# Substitutions in a minibinder against a BFN domain-containing protein

The target is a BFN domain-containing protein from Nitrospirota.

Target sequence: MITQMHVKGLMFDPYNNAYIVILRDEDQAEMLPIWVGKAEASSISLALENVAPPRPMTHDFMKSYLDAFNAKVISVVITDLNENTYFAKVHMTYEDSEYTVDSRPSDAIALALRSQAPIFASESVIRKQSSDELEQWLENLKPEDFGKLDS

Starting binder sequence: SNAMAKYVKFALILLISDDEKLRKEGLDILRDLRDSKSERDRRLYRLAVRTAKKQFGFTDEDLKIQ

Predicted structure:
């Protein structure tokens, strides 16, 4: 089971020198924040604003490479694997065959935006964000835990 | 690790910053949780406020609540 998500925006995290991509579902009931690097956030931001840089950057090149072979991005799905690391799968077609490519979420999102392909999150990722474990974790926060974020 | 837990922790870290601009950003995150259509987000808001008061001595005025 998967849920379609949309990029709602990005915000800067100065403590990790990173950015947070905010995804929300269509009903705006669920949210999935994803930490990404500065270059990846810049790439996503350019795609959201529909800005073409003077020279193709990495994700523009990747899209052009796919276009040159008539490969089409159908969708991307953000997943959660053991050890609580977010992964993504890029679903594509090429010569009437279907392919799935493992990807970082940031790269999958950047490519999906350039391809006008839907972005999904698996139900396990969504359900994990609403568990009682989250509430227990927050209740157990101590002053010594502040000043750093877990990856 | 749970991304929403990390996000709420980030908001709390912003609130204890010496930088007023960062504190405002932390308050904005809390307000978005408070005003969310998601019951989970509203529960997280209440828990974050409780944690800020209990562990760090924040007042209702500090947190911009009545």
């Amino acid at each position: 089971m998967i849920t379609q998500m949309h990029v709602k925006g990005l915000m800067f995290d100065p403590y990790n020198n990173a950015y947070i991509v905010i995804l929300r579902d269509e009903d705006q009931a669920e949210m999935l924040p994803i930490w990404v690097g500065k270059a990846e956030a810049s790439s996503i931001s350019l795609a959201l604003e529909n800005v073409a840089p003077p020279r193709p950057m990495t994700h523009d090149f990747m899209k052009s490479y796919l276009d040159a072979f008539n490969a089409k991005v159908i969708s991307v799905v953000i997943t959660d694997l053991n050890e609580n690391t977010y992964f993504a799968k890029v679903h594509m077609t090429y010569e009437d065959s279907e392919y799935t490519v493992d990807s970082r979420p940031s790269d999958a999102i950047a490519l999906a935006l350039r391809s006008q392909a839907p972005i999904f999150a698996s139900e396990s990722v969504i359900r994990k964000q609403s568990s009682d474990e989250l509430e227990q974790w927050l209740e157990n926060l101590k002053p010594e835990d502040f000043g750093k974020l877990d990856s | 690790s749970n991304a929403m837990a990390k996000y709420v922790k980030f908001a709390l870290i912003l609130l204890i910053s010496d930088d007023e601009k960062l504190r405002k950003e932390g308050l904005d995150i809390l307000r978005d949780l408070r005003d969310s259509k998601s019951e989970r987000d509203r529960r997280l808001y209440r828990l974050a406020v409780r944690t800020a008061k209990k562990q760090f001595g924040f007042t209702d005025e500090d947190l911009k609540i009545q």

The interfaces described here are computer models, and the effects on binding are predicted from them rather than measured.

1. Leu33Val/Asp41Lys is made on the starting binder, the first template (the best design so far). Leu33 in helix 2 grazes target Met31, and Asp41 in helix 3 grazes target Arg24 and Met31. The mutant scores far below the template and cannot be placed reliably on the target. Lysine may repel Arg24, and valine suits helices poorly, but their effects cannot be separated.

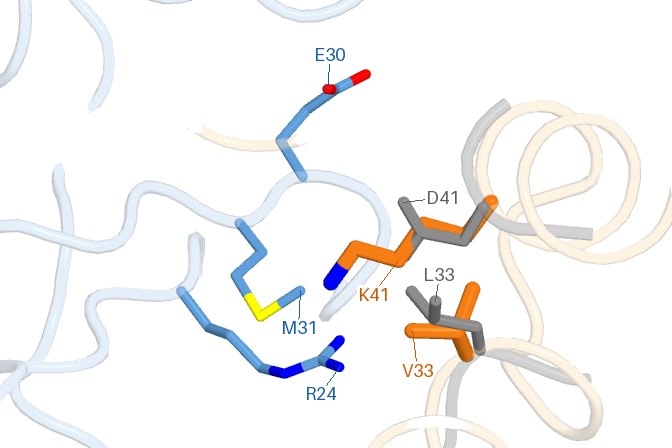
Asp41Lys and Leu33Val on the template's pose near target Arg24, Glu30 and Met31, with old side chains gray, new ones orange and target residues blue. Throughout, dashed lines are the polar contacts of just the one model drawn; some don't hold up in repeat predictions, and the text doesn't count them.

2. Arg40Leu replaces a helix 3 arginine that lies against target Gln129 and hydrogen-bonds to its backbone. The substitution is predicted to impair binding. No dependable binding mode emerges, perhaps because the leucine side chain cannot supply that hydrogen bond.

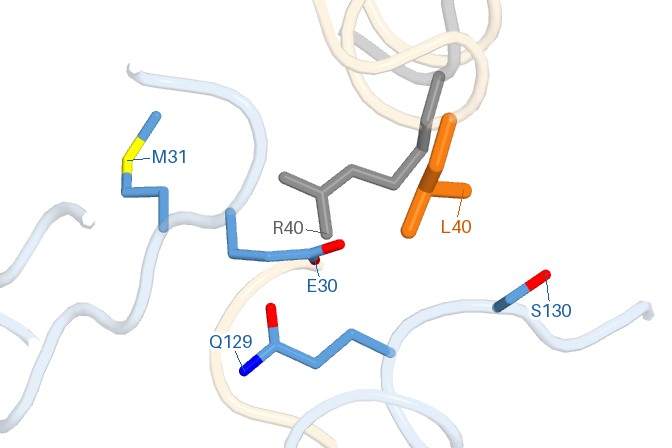
Arg40Leu beside target Glu30, Met31, Gln129 and Ser130.

3. Ala3Val/Asp41Glu enlarges Ala3, which rests on target Pro33 and Tyr86 at the start of helix 1, and Asp41, which only just reaches target Arg24 and Met31. Predicted binding improves, and this mutant becomes the template. Val3 adds contact and a backbone hydrogen bond with target Gln129, while Glu41 forms a salt bridge with Arg24 and a hydrogen bond to the Met31 backbone. Glutamate's extra methylene probably brings these partners within reach, despite the like charge of target Glu30 nearby, though either substitution could account for the gain.

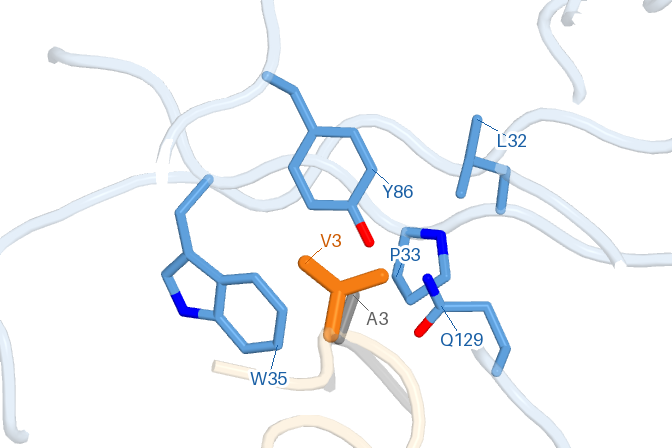
Ala3Val among target Leu32, Pro33, Trp35, Tyr86 and Gln129.

4. Lys6Arg changes a helix 1 residue lying on target Trp35. The mutant scores above the template and takes its place. Arg6 keeps the tryptophan contact and adds a hydrogen bond to target Tyr86, a plausible benefit of its longer reach and additional donor groups.

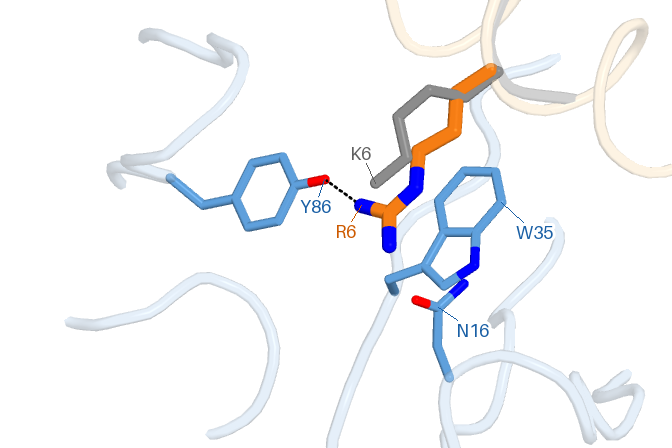
Lys6Arg with target Asn16, Trp35 and Tyr86.

5. Leu22Ser/Arg50Leu alters a helix 2 leucine that brushes target Pro14 and Tyr15, and a helix 3 arginine paired with target Glu139. Together they are predicted to impair binding. Neither new residue holds a consistent contact, and binder Phe10 trades target Pro14 for Met11. The lost salt bridge is a likely cost, although serine may contribute.

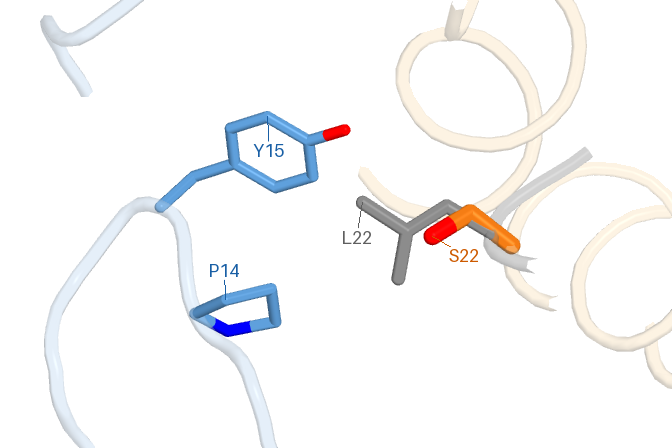
Leu22Ser near target Pro14 and Tyr15.

6. Val3Leu/Leu12Ile/Gln55Glu involves three sites. Binder Val3 sits against target Pro33, Leu81, Tyr86 and Gln129; Leu12 in helix 1 meets target Phe146; and Gln55 in helix 3 skims target Glu139 and Leu141 to Pro143. The mutant scores about level with the template, which is kept. Leu3 reaches target Leu32 and Trp35 but leaves Leu81, Ile12 retains Phe146, and Glu55 rests on Pro143. New backbone hydrogen bonds at binder Ser1 may offset contacts lost at binder Ala5, Ile16 and Glu41.

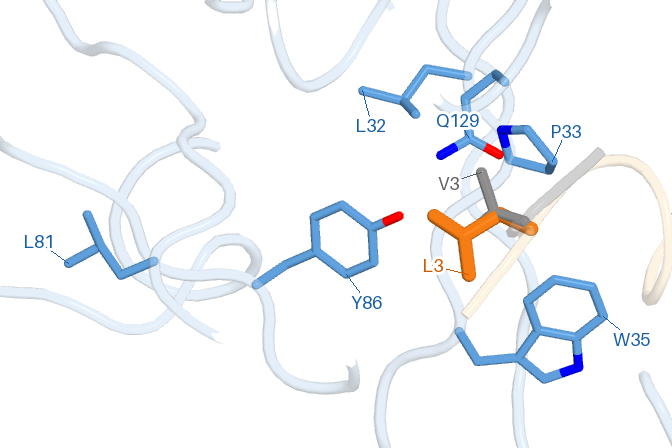
Val3Leu among target Leu32, Pro33, Trp35, Leu81, Tyr86 and Gln129.

7. Asn2Val/Ile13Val changes Asn2 in the opening loop, which hydrogen-bonds to the backbone of target Lys128, and Ile13 in helix 1, which touches target Tyr15 and Phe146. This pair scores below the template. Both valines preserve the packing, and Val13 adds target Leu149, but the Lys128 bond disappears. That loss may explain the decline, as may valine's weaker helix preference at position 13.

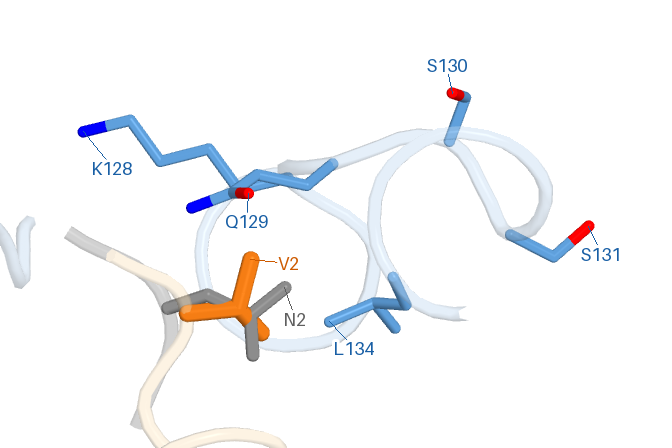
Asn2Val beside target Lys128, Gln129 and Leu134.

8. Val3Ile adds one carbon to the residue nestled against target Pro33, Leu81, Tyr86 and Gln129. The prediction is impaired binding. Ile3 touches only target Pro33 and Trp35 and loses the backbone hydrogen bond to Gln129. Since the equally large leucine is tolerated in mutant 6, the trouble may be shape: extra bulk on a rigid, beta-branched side chain.

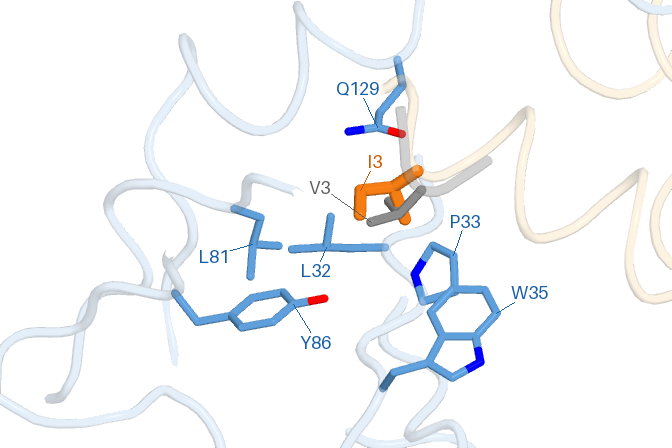
Val3Ile with target Pro33, Trp35, Leu81, Tyr86 and Gln129.

9. Ile16Glu/Leu33Pro replaces a helix 1 contact with target Phe146 and the helix 2 leucine at the edge of target Met31. The mutant falls far below the template, with no trustworthy model of the complex. Proline probably disrupts helix 2, and glutamate puts a charge against an aromatic surface; either could suffice.

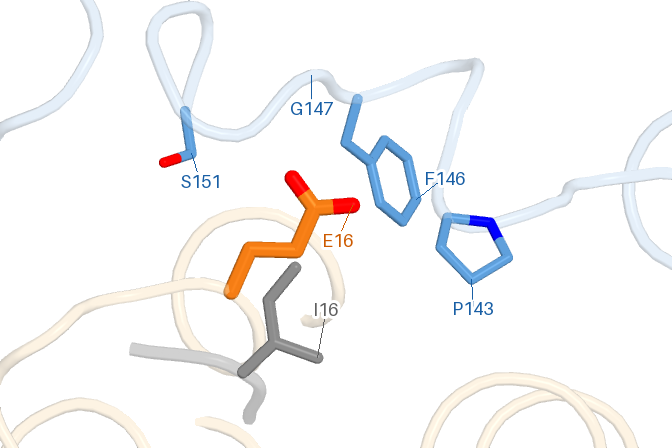
Ile16Glu on the template's pose near target Pro143, Phe146, Gly147 and Ser151.

10. Leu47Tyr puts an aromatic ring where helix 3 leans on target Glu135 and Glu139. Predicted binding is essentially unchanged, and the template stays. Tyrosine touches the same glutamates, suggesting that this site has room for bulk but does not reward it.

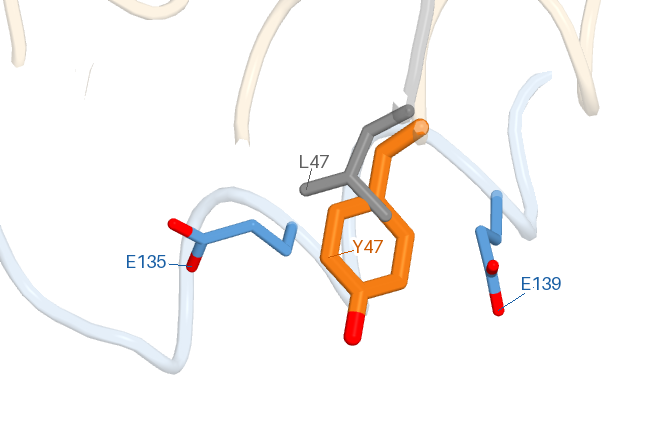
Leu47Tyr beside target Glu135 and Glu139.

11. Ser36Gln/Gln55Phe enlarges two peripheral residues. Ser36, in a binder loop, lightly touches target Arg24 and Gln28, while Gln55 skirts target Glu139 and Leu141 to Pro143. The pair is predicted to impair binding severely, and the binder's placement becomes uncertain. The slight original contacts do not explain so large an effect.

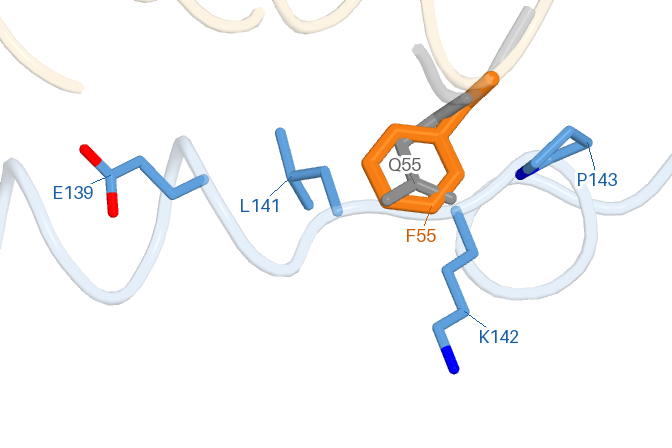
Gln55Phe on the template's pose near target Glu139, Leu141, Lys142 and Pro143.

12. Lys9Arg/Glu41Phe/Leu47Val changes Lys9, which extends from helix 1 onto target Trp137 and Phe146; Glu41, which bonds to target Arg24 and Met31; and Leu47, which touches target Glu135 and Glu139. It scores far below the template. Arg9 gains contacts, including a salt bridge with target Asp150, and Val47 adds target Leu138. Phe41, however, cannot make glutamate's polar bonds, and binder Met4 loses its backbone hydrogen bond to target Gln129. These losses plausibly outweigh the added contacts.

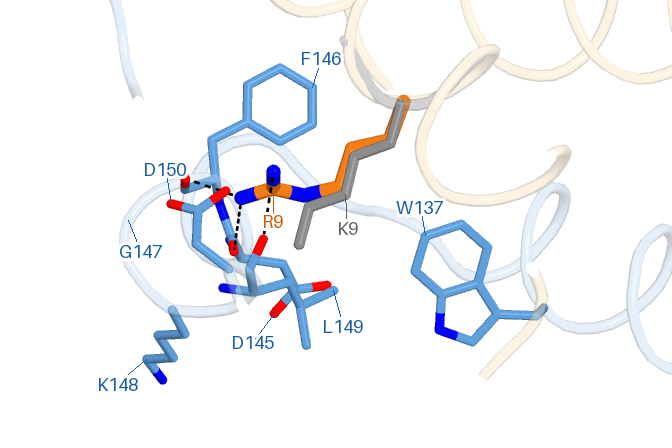
Lys9Arg with target Trp137, Asp145, Phe146, Leu149 and Asp150.

13. Tyr7Val/Leu44Lys alters Tyr7 in helix 1, which spans target Met11, Ile22, Met31, Pro33 and Trp35, and Leu44 in helix 3, which meets target Leu134. Binding is predicted to suffer. The binder adopts a different pose, in which neither new residue keeps a stable contact. Valine is probably too small to cover the hydrophobic face of the target's strands, and lysine is a poor partner for leucine.

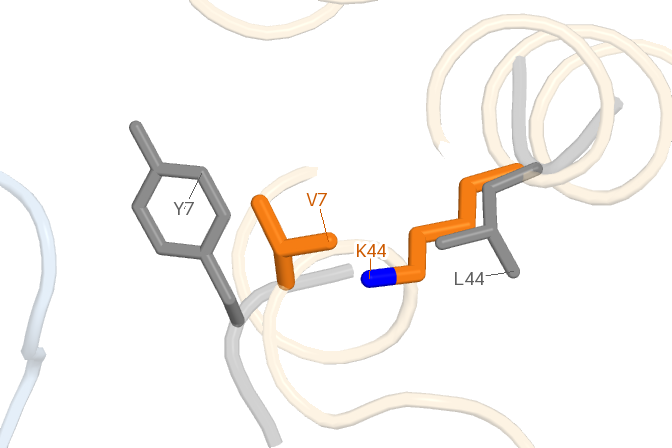
Tyr7Val and Leu44Lys, with the template laid onto the mutant's pose and no target residue close enough to draw.

14. Met4Leu/Ser17Thr changes Met4 in helix 1, which fits among target Met31, Pro33 and Gln129, and a loop serine that grazes target Tyr15. The mutant scores far below the template and finds no convincing position on the target. Branched leucine may not fit where flexible methionine does, though a role for threonine cannot be excluded.

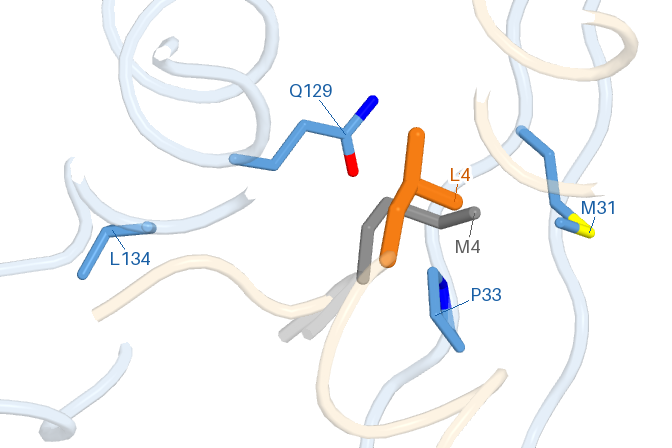
Met4Leu among target Met31, Pro33, Gln129 and Leu134.

15. Arg6Lys/Ile13Arg/Thr51Val affects Arg6, which contacts target Trp35 and Tyr86; Ile13, which lies on target Tyr15 and Phe146; and Thr51 in helix 3, which hydrogen-bonds to the backbone of target Leu138. The combination is predicted to improve binding greatly and becomes the template. Lys6 gives up the Tyr86 hydrogen bond, and Val51 only brushes the target. Arg13 keeps both aromatic contacts and adds a hydrogen bond to the Phe146 backbone. With a stem that packs and a tip that bonds, it is the likeliest contributor, but its effect is not isolated.

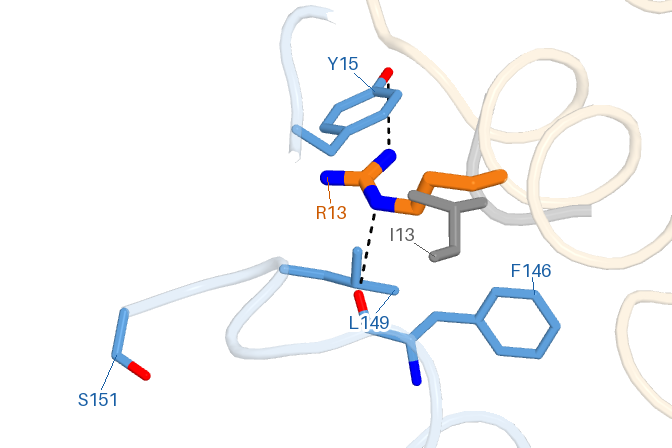
Ile13Arg beside target Tyr15, Phe146, Leu149 and Ser151.

16. Lys6Glu/Arg13Val replaces two positive residues of helix 1, one on target Trp35 and the other on target Tyr15 and Phe146. It scores far below the new template. The packing partners remain, but the bond to the Phe146 backbone is gone, as is the one from binder Lys9 to the backbone of target Asp145. Those losses probably matter, and glutamate may also suit the electron-rich tryptophan ring less well than lysine does.

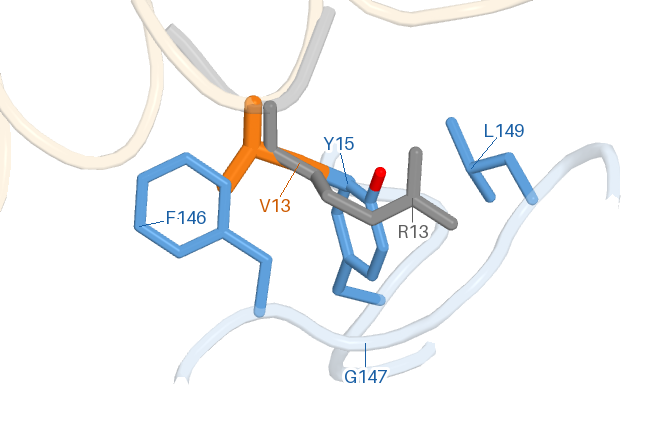
Arg13Val with target Tyr15, Phe146, Gly147 and Leu149.

17. Lys6Arg revisits the lysine on target Trp35, now with binder Arg13 and Val51 present. The two designs score about the same, so lysine stays. Arginine lies on Trp35 without the Tyr86 hydrogen bond seen in mutant 4, which may be why its earlier advantage does not return.

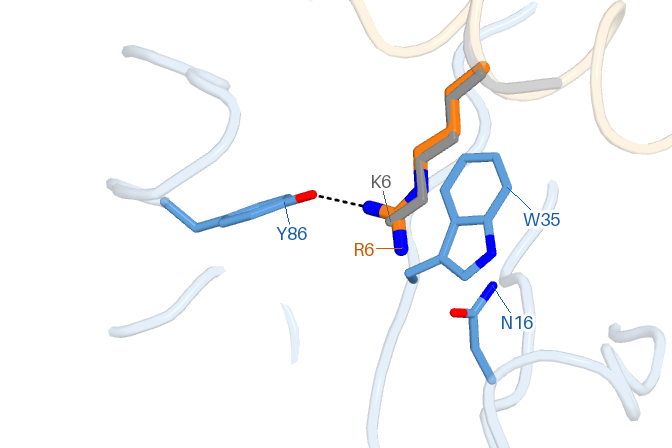
Lys6Arg near target Asn16, Trp35 and Tyr86.

18. Arg13Val/Ser36Asn changes the arginine on target Tyr15 and Phe146, along with the loop serine bordering target Arg24, Gln28 and Ala29. A large loss of binding is predicted. Val13 adds target Leu149 but lacks the bond to the Phe146 backbone, while Asn36 remains peripheral. This again points to Arg13, although binder Glu41 also loses its bond to target Met31, and position 36 is altered in low-scoring mutant 11 too.

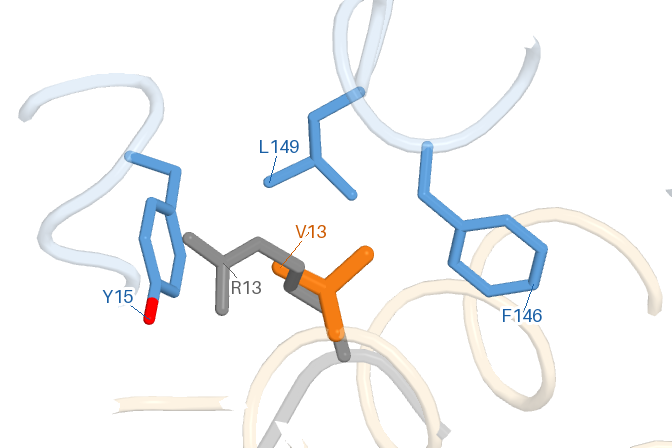
Arg13Val beside target Tyr15, Phe146 and Leu149.

19. Ala5Val/Lys6Met/Arg13Val lies wholly in helix 1, where Ala5 touches target Leu134 and Trp137, Lys6 target Trp35, and Arg13 target Tyr15 and Phe146. The mutant scores far below the template, and its complex is too uncertain to read contacts from. Beyond the loss of arginine, valine may crowd the space that Ala5 occupies.

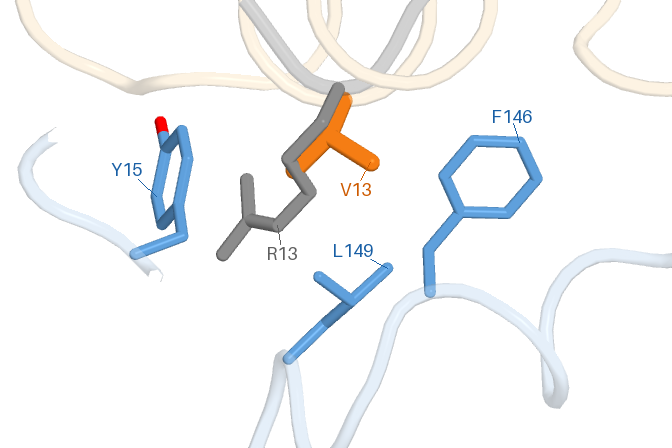
Arg13Val on the template's pose near target Tyr15, Phe146 and Leu149.

The best design overall is mutant 15, which differs from the start by Ala3Val/Ile13Arg/Asp41Glu/Thr51Val. It scores far above the starting binder, and its interface is modelled with confidence.

Final binder sequence: SNVMAKYVKFALRLLISDDEKLRKEGLDILRDLRDSKSERERRLYRLAVRVAKKQFGFTDEDLKIQ

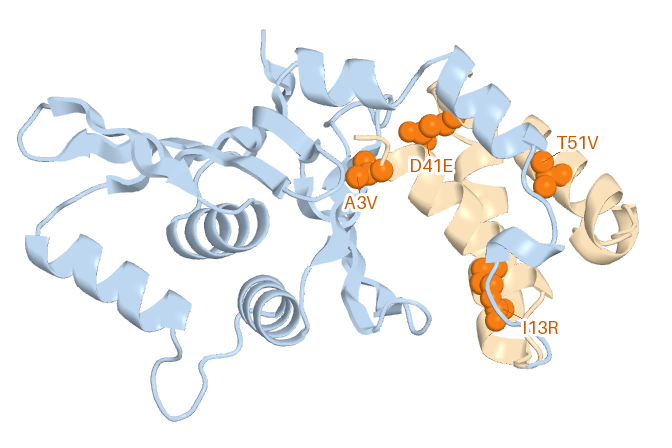
The final complex, with the target pale blue, the binder pale orange and side chains that differ from the start as orange spheres.

The predictions favor a binder whose helix 1 covers two hydrophobic regions of the target: the strands around Met31, Pro33 and Trp35, and the stretch from Leu134 to Phe146. Binder Val3, Met4, Tyr7 and Phe10 present a compact side chain, a flexible one and two aromatic rings to the first region. Binder Ala5, Val8, Leu12 and Ile16 give the second nonpolar partners, helped by the stem of Lys9. Lysine or arginine suits binder position 6, against target Trp35. At position 13 the favored residue is arginine, which can both pack against target Phe146 and bond to its backbone.

Along helix 3, the favored design complements the target's charges. Binder Glu41 pairs with target Arg24, and binder Arg40, Arg43 and Arg50 pair with target Glu30, Glu135 and Glu139, respectively. Binder position 47 accepts leucine or tyrosine.

Single substitutions argue against isoleucine at binder position 3 and leucine at 40. Combined substitutions argue, less specifically, against valine at 7 or 13, leucine at 4 or 50, lysine or phenylalanine at 41, charges at 16 or 44, and poor helix formers at 33. In these models, extra packing is not a dependable substitute for a lost hydrogen bond or salt bridge.